Tuning an antibody against a bacterial PTS EIIA domain

The target is a bacterial PTS EIIA type-2 domain-containing protein: MSFLARLRPELVHVAPPWRTFGATVTGLVDSLVSAGTLDAEVRDDAVRAVMTREDESSTALLDIGVGVPHARLAGLRQAVVALAVSRAGLYEPVPTVPVATVALVLSPPSATADHLRILTDIATLLRSPELRAALLAAPDADAALAALGTHARAIPSR

The starting antibody Fv, numbered sequentially along each chain (H: marks heavy, L: light, and target residues have no prefix): VH: EVQLVESGGGLVQPGGSLRLSCAASGFLILLYSIHWVRQAPGKGLEWVASIYRFGGKTSYADSVKGRFTISADTSKNTAYLQMNSLRAEDTAVYYCARLNITFRGREVRIRLDYWGQGTLVTVSS VL: DIQMTQSPSSLSASVGDRVTITCRASQSIGNYLAWYQQKPGSAPSLLIYSASRLHSGVPSRFSGSRSGTDFTLTISSLQPEDFATYYCQQSNDTFRLTFGQGTKVEIK

Modelled complex:
Amino acid sequence: MSFLARLRPELVHVAPPWRTFGATVTGLVDSLVSAGTLDAEVRDDAVRAVMTREDESSTALLDIGVGVPHARLAGLRQAVVALAVSRAGLYEPVPTVPVATVALVLSPPSATADHLRILTDIATLLRSPELRAALLAAPDADAALAALGTHARAIPSR
Amino acid sequence: EVQLVESGGGLVQPGGSLRLSCAASGFLILLYSIHWVRQAPGKGLEWVASIYRFGGKTSYADSVKGRFTISADTSKNTAYLQMNSLRAEDTAVYYCARLNITFRGREVRIRLDYWGQGTLVTVSS
Amino acid sequence: DIQMTQSPSSLSASVGDRVTITCRASQSIGNYLAWYQQKPGSAPSLLIYSASRLHSGVPSRFSGSRSGTDFTLTISSLQPEDFATYYCQQSNDTFRLTFGQGTKVEIK
């Protein structure tokens, strides 16, 4: 699965202290920089690109409490992904309606096929109520990744 | 740059079938809800069907439920309306439109911000 | 379904006139109402959303307002390009939209 293959434990955040959309995006982008998958020089551009893209059209799926903030970023060599989950909620686009699972995607401007595949994989996996429950129950990044791996085996390759 | 282009309209007999296409460019169809809206000659706009973004649920007007099916192929960036058991009252120009949702603080902003040019379906003996 | 009752069904006006079109929802829909303009032979285009917010590029002579379940589209000084049919549309239910019947604005 293209989405899962791009995750490592340092890119998965369980119960982080983030409580706004901006804090969540910034925290996920900073984890990509710390993991060496995003150049520190483009960090501010990445946050800005995601914020601008969200302003054009919201990626919050309120029916399932999932957000998929994403952007195209010049200078990026390949698509990168980071994930956060929190029972407390990561942000509330509408009062009392939390987004508890966030998958951030940054893609090169030219990688339209990969961008679409990653977003489609995220949509397919995170619409599973069993997977969302397992992610919210996960005590750490390794458990969250294991839950993703188990549920991804049910998704046909290609 | 954002564009929606409908195709597949034409003349069909009652009881027949047609499949309409809504080809999107300038945005990824996966990320938006797509709506079909029709307009009978000389009449107003009537909502027909929707498919919610990120592979979400489909919904239909009572007048077409059971006969029409909306779908999307994200690899072709195209939505479809399969119309079966067509009736004379289905004669209309069929538009596709994308639904945009944004949040500004506590305000939810919802609108059909881009429409295609429409494709004419005529159901006649 | 939420019914949208639009009035008048048609009106005649001159360039420079103030034009008011109303739309009533059959139940509370908050501010989830949009207005569209449709010129003959063309697809509808968005004018106003969230009852009162102008879509990008829409002239400031267009405005929208809400009082309870009653919504108003106003054109402060009608221009030749404003002769068209206008539709309101509720999106309180984003899965099942409904439109008003339309108001045709004709030259007097």

All structures and binding outcomes here are computed predictions, with no experiment behind them.

The first candidate is H:F54M, in CDR-H2. The phenylalanine rests against target L61, V68 and A123, and its backbone hydrogen-bonds to R127. Does the substitution weaken or strengthen the predicted grip?

Result: It strengthens it, and this becomes the baseline. Methionine keeps those contacts, while H:Y52 now meets target D63. A flexible side chain may fit this greasy patch more comfortably than a rigid ring.

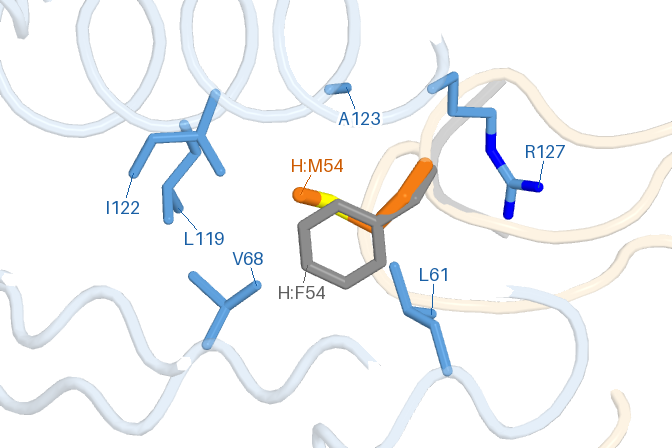
H:F54M beside target L61, V68, A123 and R127, with the old side chain gray, the new one orange and the target blue. Only one of the repeated predictions is pictured each time, with dashes for its possible hydrogen bonds; the text counts only contacts that most of the models share.

In CDR-H1, H:L28 only grazes target H115. Weaker or stronger in the model: the binder with H:L28F?

Result: Neither, so the baseline stays. The ring reaches target T112, H115 and L116, but H:L30 loses L116 and H:R104 stops packing against D55. The gains and losses may cancel.

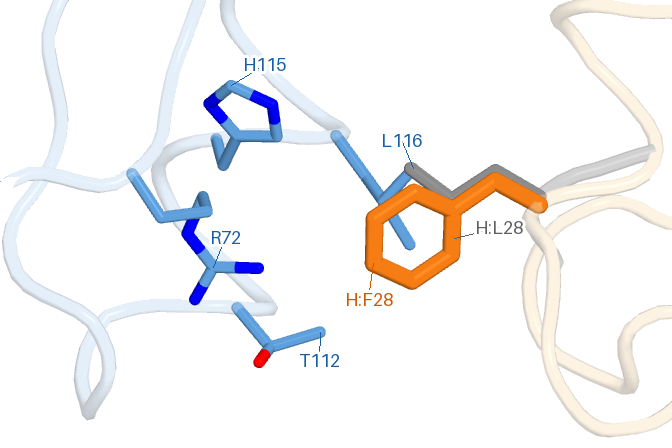
H:L28F with target T112, H115 and L116.

The CDR-H2 glycines H:G55 and H:G56 both brush target R127. What is the best estimate for binding with H:G55L+H:G56A?

Result: Much weaker, by this estimate. Neither side chain finds a firm contact, H:R53 and H:M54 lose their backbone hydrogen bonds to target R127, and H:M54 leaves V68. The loop probably needs glycine's backbone freedom at one or both positions.

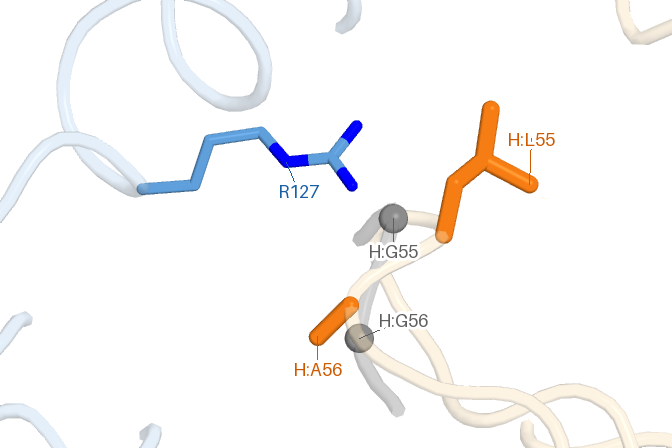
H:G55L+H:G56A near target R127.

H:Y32, in CDR-H1, lies against target S57. Does H:Y32T loosen or tighten the modelled hold?

Result: It loosens it greatly. Threonine makes no lasting contact, H:L30 trades target L116 and L119 for A123, and H:L31 loses H70. H:L28 gains L116 and H:R98 forms a salt bridge to E56, but these do not compensate. The large ring seems to help position the whole loop.

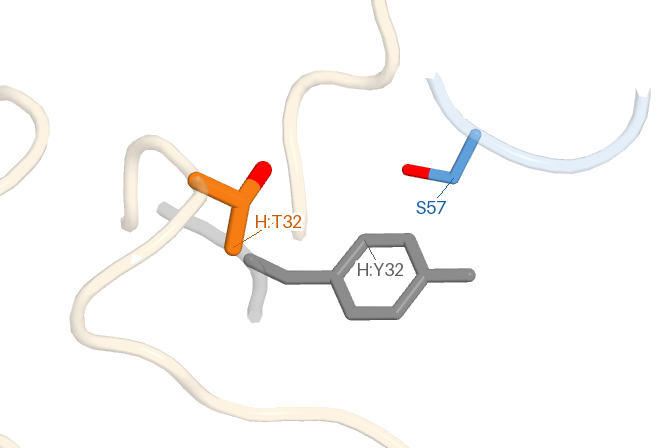
H:Y32T beside target S57.

In CDR-H3, H:I101 shares a backbone hydrogen bond with target S58, and H:F103 nestles against S58, L62, P93 and V94. Is H:I101L+H:F103K predicted to be weaker or stronger?

Result: Far weaker. The backbone bond survives, but lysine keeps only P93, adding a hydrogen bond to the E92 backbone. H:R106 also loses P95, amid other shifts. A charge may suit this largely nonpolar spot poorly, though the leucine could contribute too.

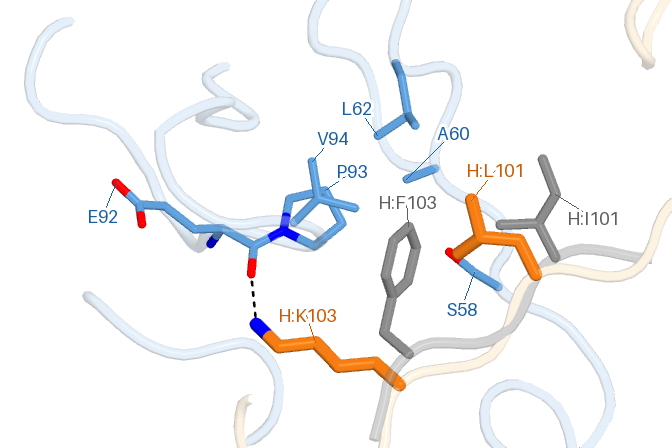
H:I101L+H:F103K with target S58, L62, E92, P93 and V94.

H:L31E+H:F103I replaces that same phenylalanine along with a CDR-H1 leucine that touches target H70 and L119. Is it estimated to strengthen, weaken or preserve binding?

Result: It strengthens binding, by this estimate, and both substitutions enter the baseline. Glutamate forms a salt bridge with target R53 and a hydrogen bond with H70. Isoleucine retains S58 and P93, while H:V108 gains V94 and H:M54 gains L119. Matching an acid to a basic patch is an appealing explanation, but neither change is tested alone.

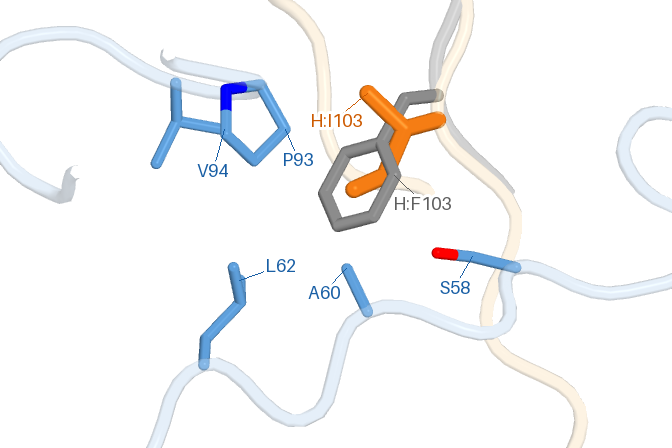
H:F103I with target S58, L62, P93 and V94.

Within CDR-H3, H:N100 hydrogen-bonds to target S57 and the E56 backbone, while H:T102 skims D55 through S58. What does H:N100D+H:T102S do to the predicted grip?

Result: It weakens it sharply. Aspartate keeps the S57 bond but loses the one to E56, and serine remains marginal. A negative charge near target D55 and E56 may be unwelcome, although trimming the threonine could also matter.

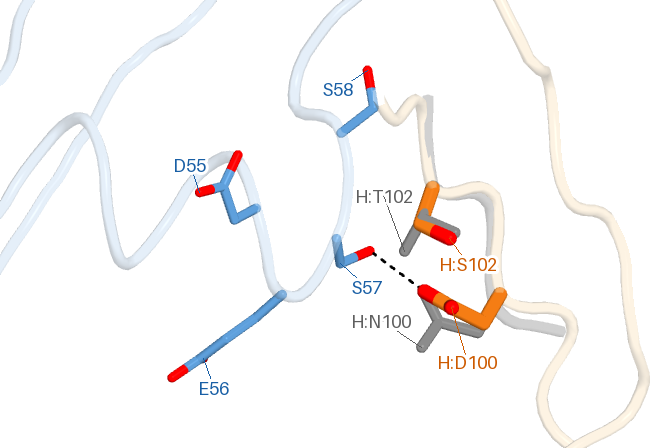
H:N100D+H:T102S alongside target D55, E56, S57 and S58.

In the current baseline, H:L28 leans on target L116, and H:Y52 in CDR-H2 makes only glancing contact with D63 and R127. Weaker or stronger, as computed: H:L28Y+H:Y52K?

Result: Neither, and the pair is left behind. The new tyrosine adds target T112, while lysine stays at the fringe of D63 without forming a salt bridge. Both positions appear to have some latitude.

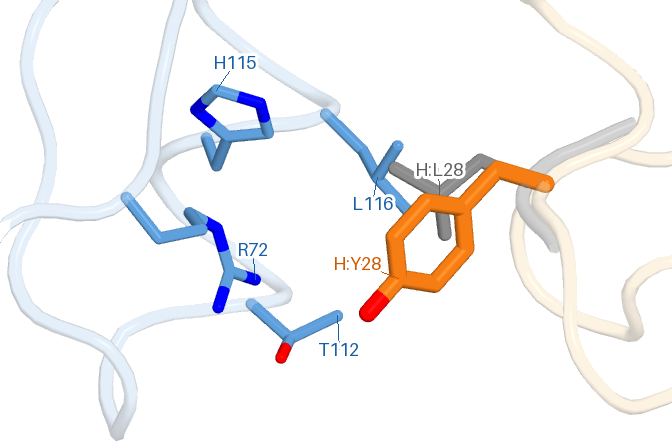
H:L28Y with target T112, H115 and L116.

H:Y52W+H:R106S changes that lightly engaged tyrosine and a CDR-H3 arginine that rests on target P95. What is the best estimate of its effect on binding?

Result: A large predicted loss. Tryptophan only brushes target L62, and serine hardly reaches V94 and P95. Losing cover over the proline could be costly, as could accommodating a bigger ring at H:52.

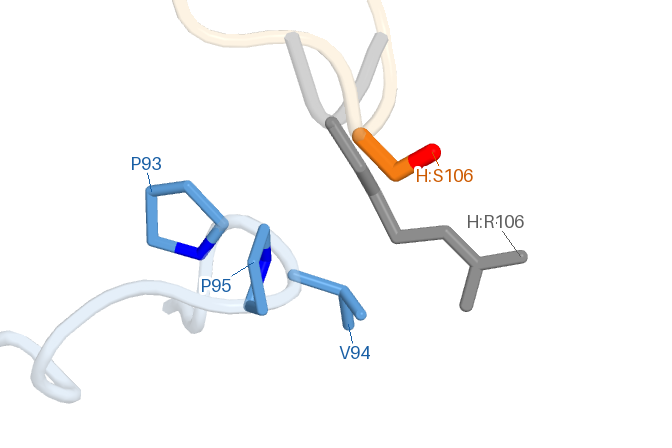
H:R106S near target P93, V94 and P95.

In CDR-H2, H:R53 hydrogen-bonds to the backbone of target S58 and A60, lies against L61, and bonds to R127 through its own backbone. H:G105, in CDR-H3, has no stable contact. Does H:R53G+H:G105Q weaken or strengthen the modelled grip?

Result: It weakens it severely. Neither new residue engages the target, although H:Y52 picks up L61. Removing the arginine's network is the likeliest cause, with the glutamine's share unresolved.

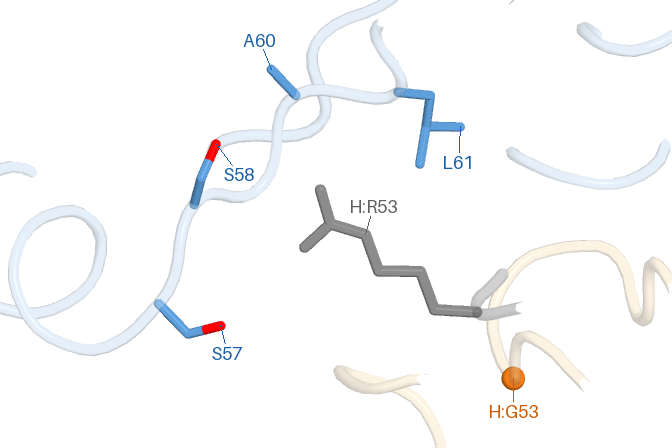
H:R53G with target S57, S58, A60 and L61.

H:N100L+H:R106I puts hydrophobic residues in place of the asparagine bonded to target E56 and S57 and the arginine on P95. Is the prediction weaker or stronger?

Result: Neither, and the baseline holds. Leucine packs against S57 without the hydrogen bonds, and isoleucine still covers P95. Packing can apparently stand in for polar bonds at H:100, and H:106 may need bulk more than charge.

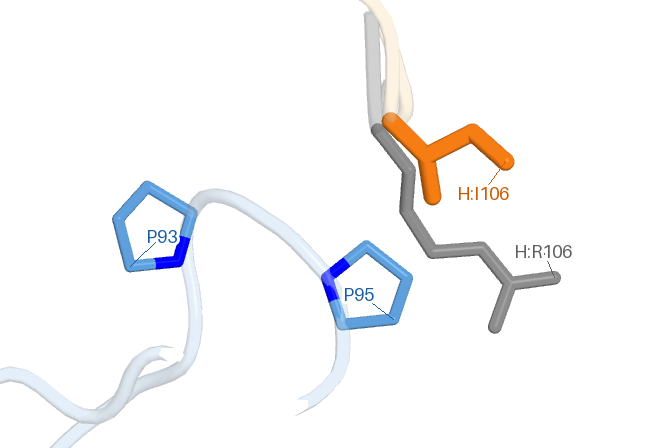
H:R106I beside target P93 and P95.

H:L28I+H:G105S alters the leucine on target L116 and the uninvolved CDR-H3 glycine. Is it expected to strengthen, weaken or preserve binding?

Result: It preserves binding, by this estimate, and is not adopted. Isoleucine keeps L116 and serine stays clear of the target, so the interface has little reason to change.

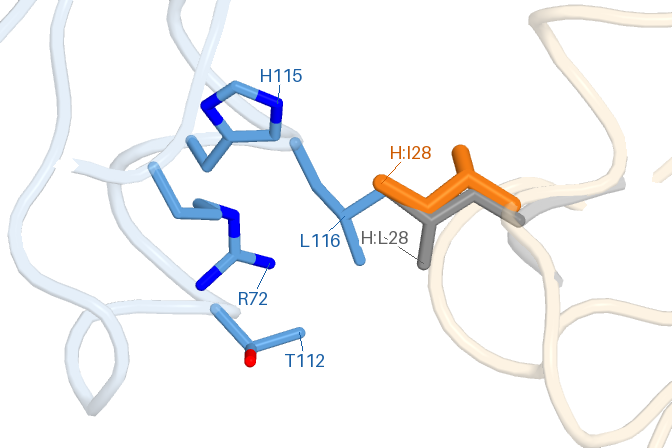
H:L28I with target T112, H115 and L116.

H:G56Q+H:I101A replaces a glycine at the edge of target R127 and the isoleucine whose backbone pairs with S58. How does the predicted grip respond?

Result: It weakens greatly. Glutamine just reaches target T124, and alanine keeps the backbone bond, so the contacts explain little. Either residue may have been supporting the shape of its loop.

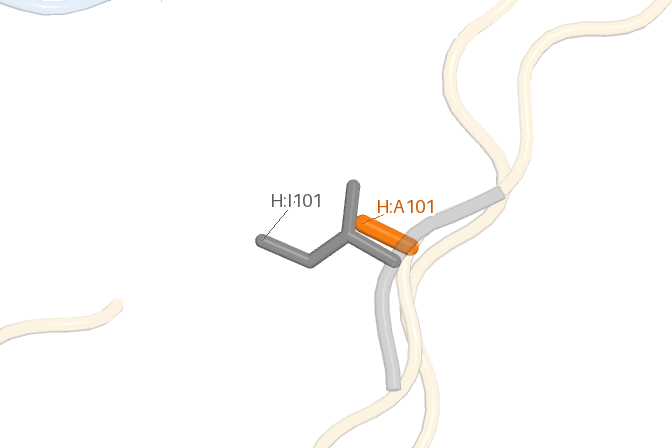
H:I101A, with no target residue close enough to be drawn.

H:M54 now sits among target L61, V68, L119 and A123, and H:N100 still bonds to E56 and S57. Weaker or stronger in the model: H:M54W+H:N100T?

Result: Much weaker. Tryptophan keeps the methionine's contacts and adds target H70, while threonine scarcely reaches E56 or S57. The ring may be too bulky, or threonine may supply neither asparagine's bonds nor leucine's packing.

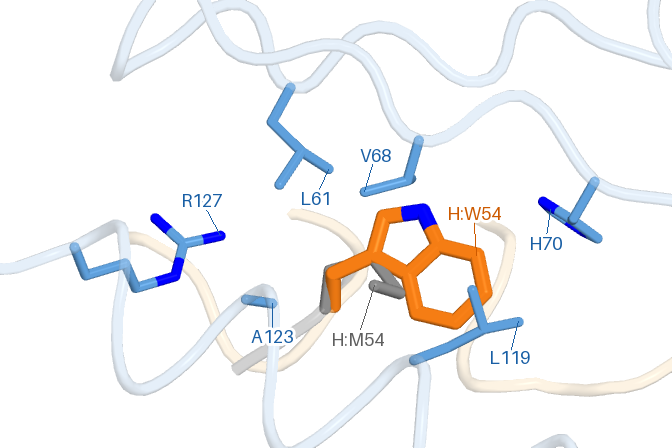
H:M54W among target L61, V68, H70, L119, A123 and R127.

H:E31 engages target R53 and H70, and H:Y52 sits loosely by D63 and R127. What is the best estimate for binding with H:E31H+H:Y52E?

Result: Far weaker, by this estimate. The model cannot place the binder reliably, so there are no new contacts to interpret. Chemically, the pair removes an acid from a basic patch and adds one near target D63, and either could hurt.

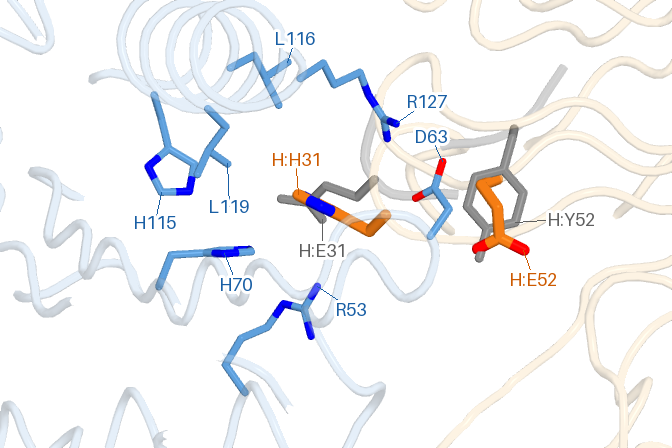
H:E31H+H:Y52E with target R53, D63, H70 and R127.

H:I29, in CDR-H1, has no consistent contact with the target. Does H:I29V weaken or strengthen the computed grip?

Result: Neither, so isoleucine stays. Valine also remains off the interface, and one carbon fewer seems to matter little here.

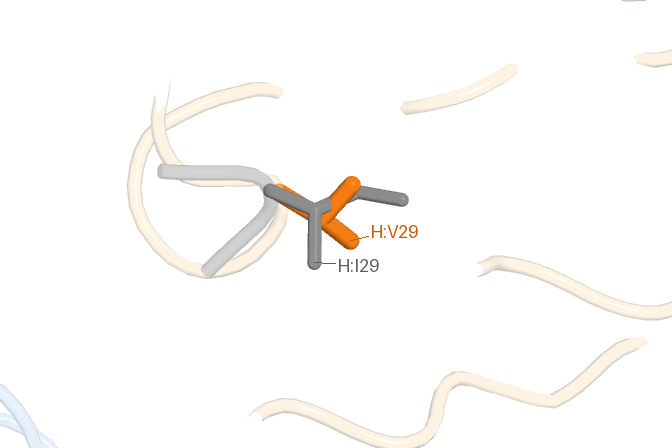
H:I29V, with no target residue near enough to be drawn.

In CDR-H3, H:E107 makes no firm contact and H:V108 touches target V94. Weaker or stronger, as predicted: H:E107I+H:V108E?

Result: Stronger, and the pair joins the baseline. Isoleucine grazes V94, while the new glutamate packs against target L62. Moving the charge along by one position may help the loop settle, though these modest contacts do not clearly explain the gain.

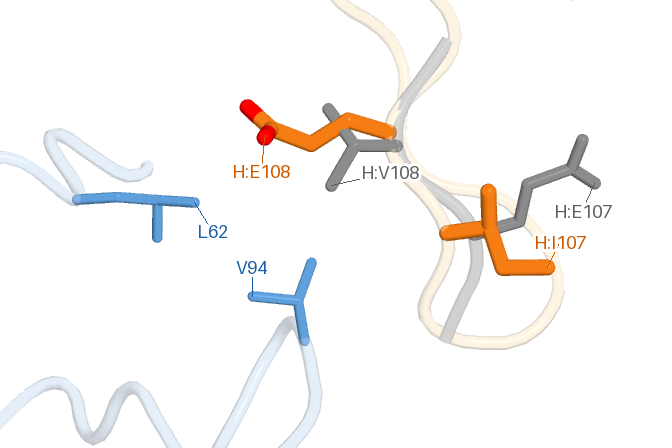
H:E107I+H:V108E with target L62 and V94.

The best design overall carries H:L31E+H:F54M+H:F103I+H:E107I+H:V108E and is predicted to bind far better than the start: VH: EVQLVESGGGLVQPGGSLRLSCAASGFLILEYSIHWVRQAPGKGLEWVASIYRMGGKTSYADSVKGRFTISADTSKNTAYLQMNSLRAEDTAVYYCARLNITIRGRIERIRLDYWGQGTLVTVSS VL: DIQMTQSPSSLSASVGDRVTITCRASQSIGNYLAWYQQKPGSAPSLLIYSASRLHSGVPSRFSGSRSGTDFTLTISSLQPEDFATYYCQQSNDTFRLTFGQGTKVEIK

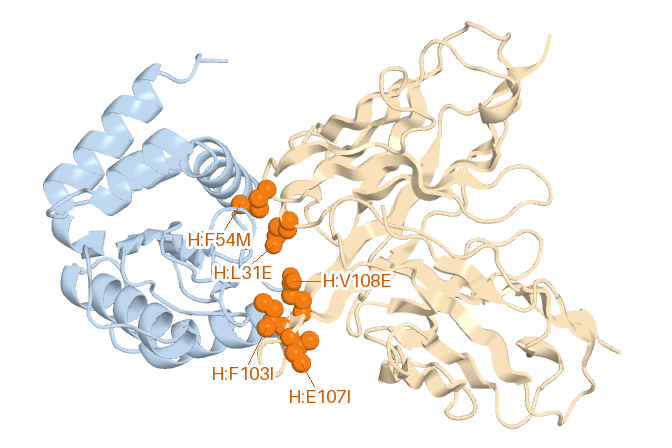
The final complex, with the target pale blue, the binder pale orange and the substituted side chains as orange spheres.

In this confidently modelled interface, the heavy chain makes the contacts. The predictions favor nonpolar side chains against the target helix bearing L116, L119 and A123: leucine at H:30 and flexible methionine at H:54, which also reaches L61 and V68. Beside them, the best design places an acid at H:31 to meet target R53 and H70.

Along the target stretch from D55 to A60, the predictions favor keeping the ring of H:Y32 and the hydrogen bonds to the target backbone from H:R53, H:I101 and H:R104. H:100 accepts asparagine or, alongside H:R106I, leucine. Around target L62 and P93 through P95, they favor a hydrophobic H:103, the H:I107 and H:E108 pairing, and a sizeable H:106, whose arginine also forms a salt bridge with E92 in the final model. H:28 tolerates several bulky residues without a predicted gain.

The clearest thing to avoid is shrinking H:Y32 to threonine. With less certainty, because these changes come in pairs, the predictions also argue against removing H:R53 or H:E31, replacing the glycines at H:55 and H:56, altering H:I101, or introducing tryptophan at H:52 or H:54, glutamate at H:52, aspartate or threonine at H:100, lysine at H:103 or serine at H:106.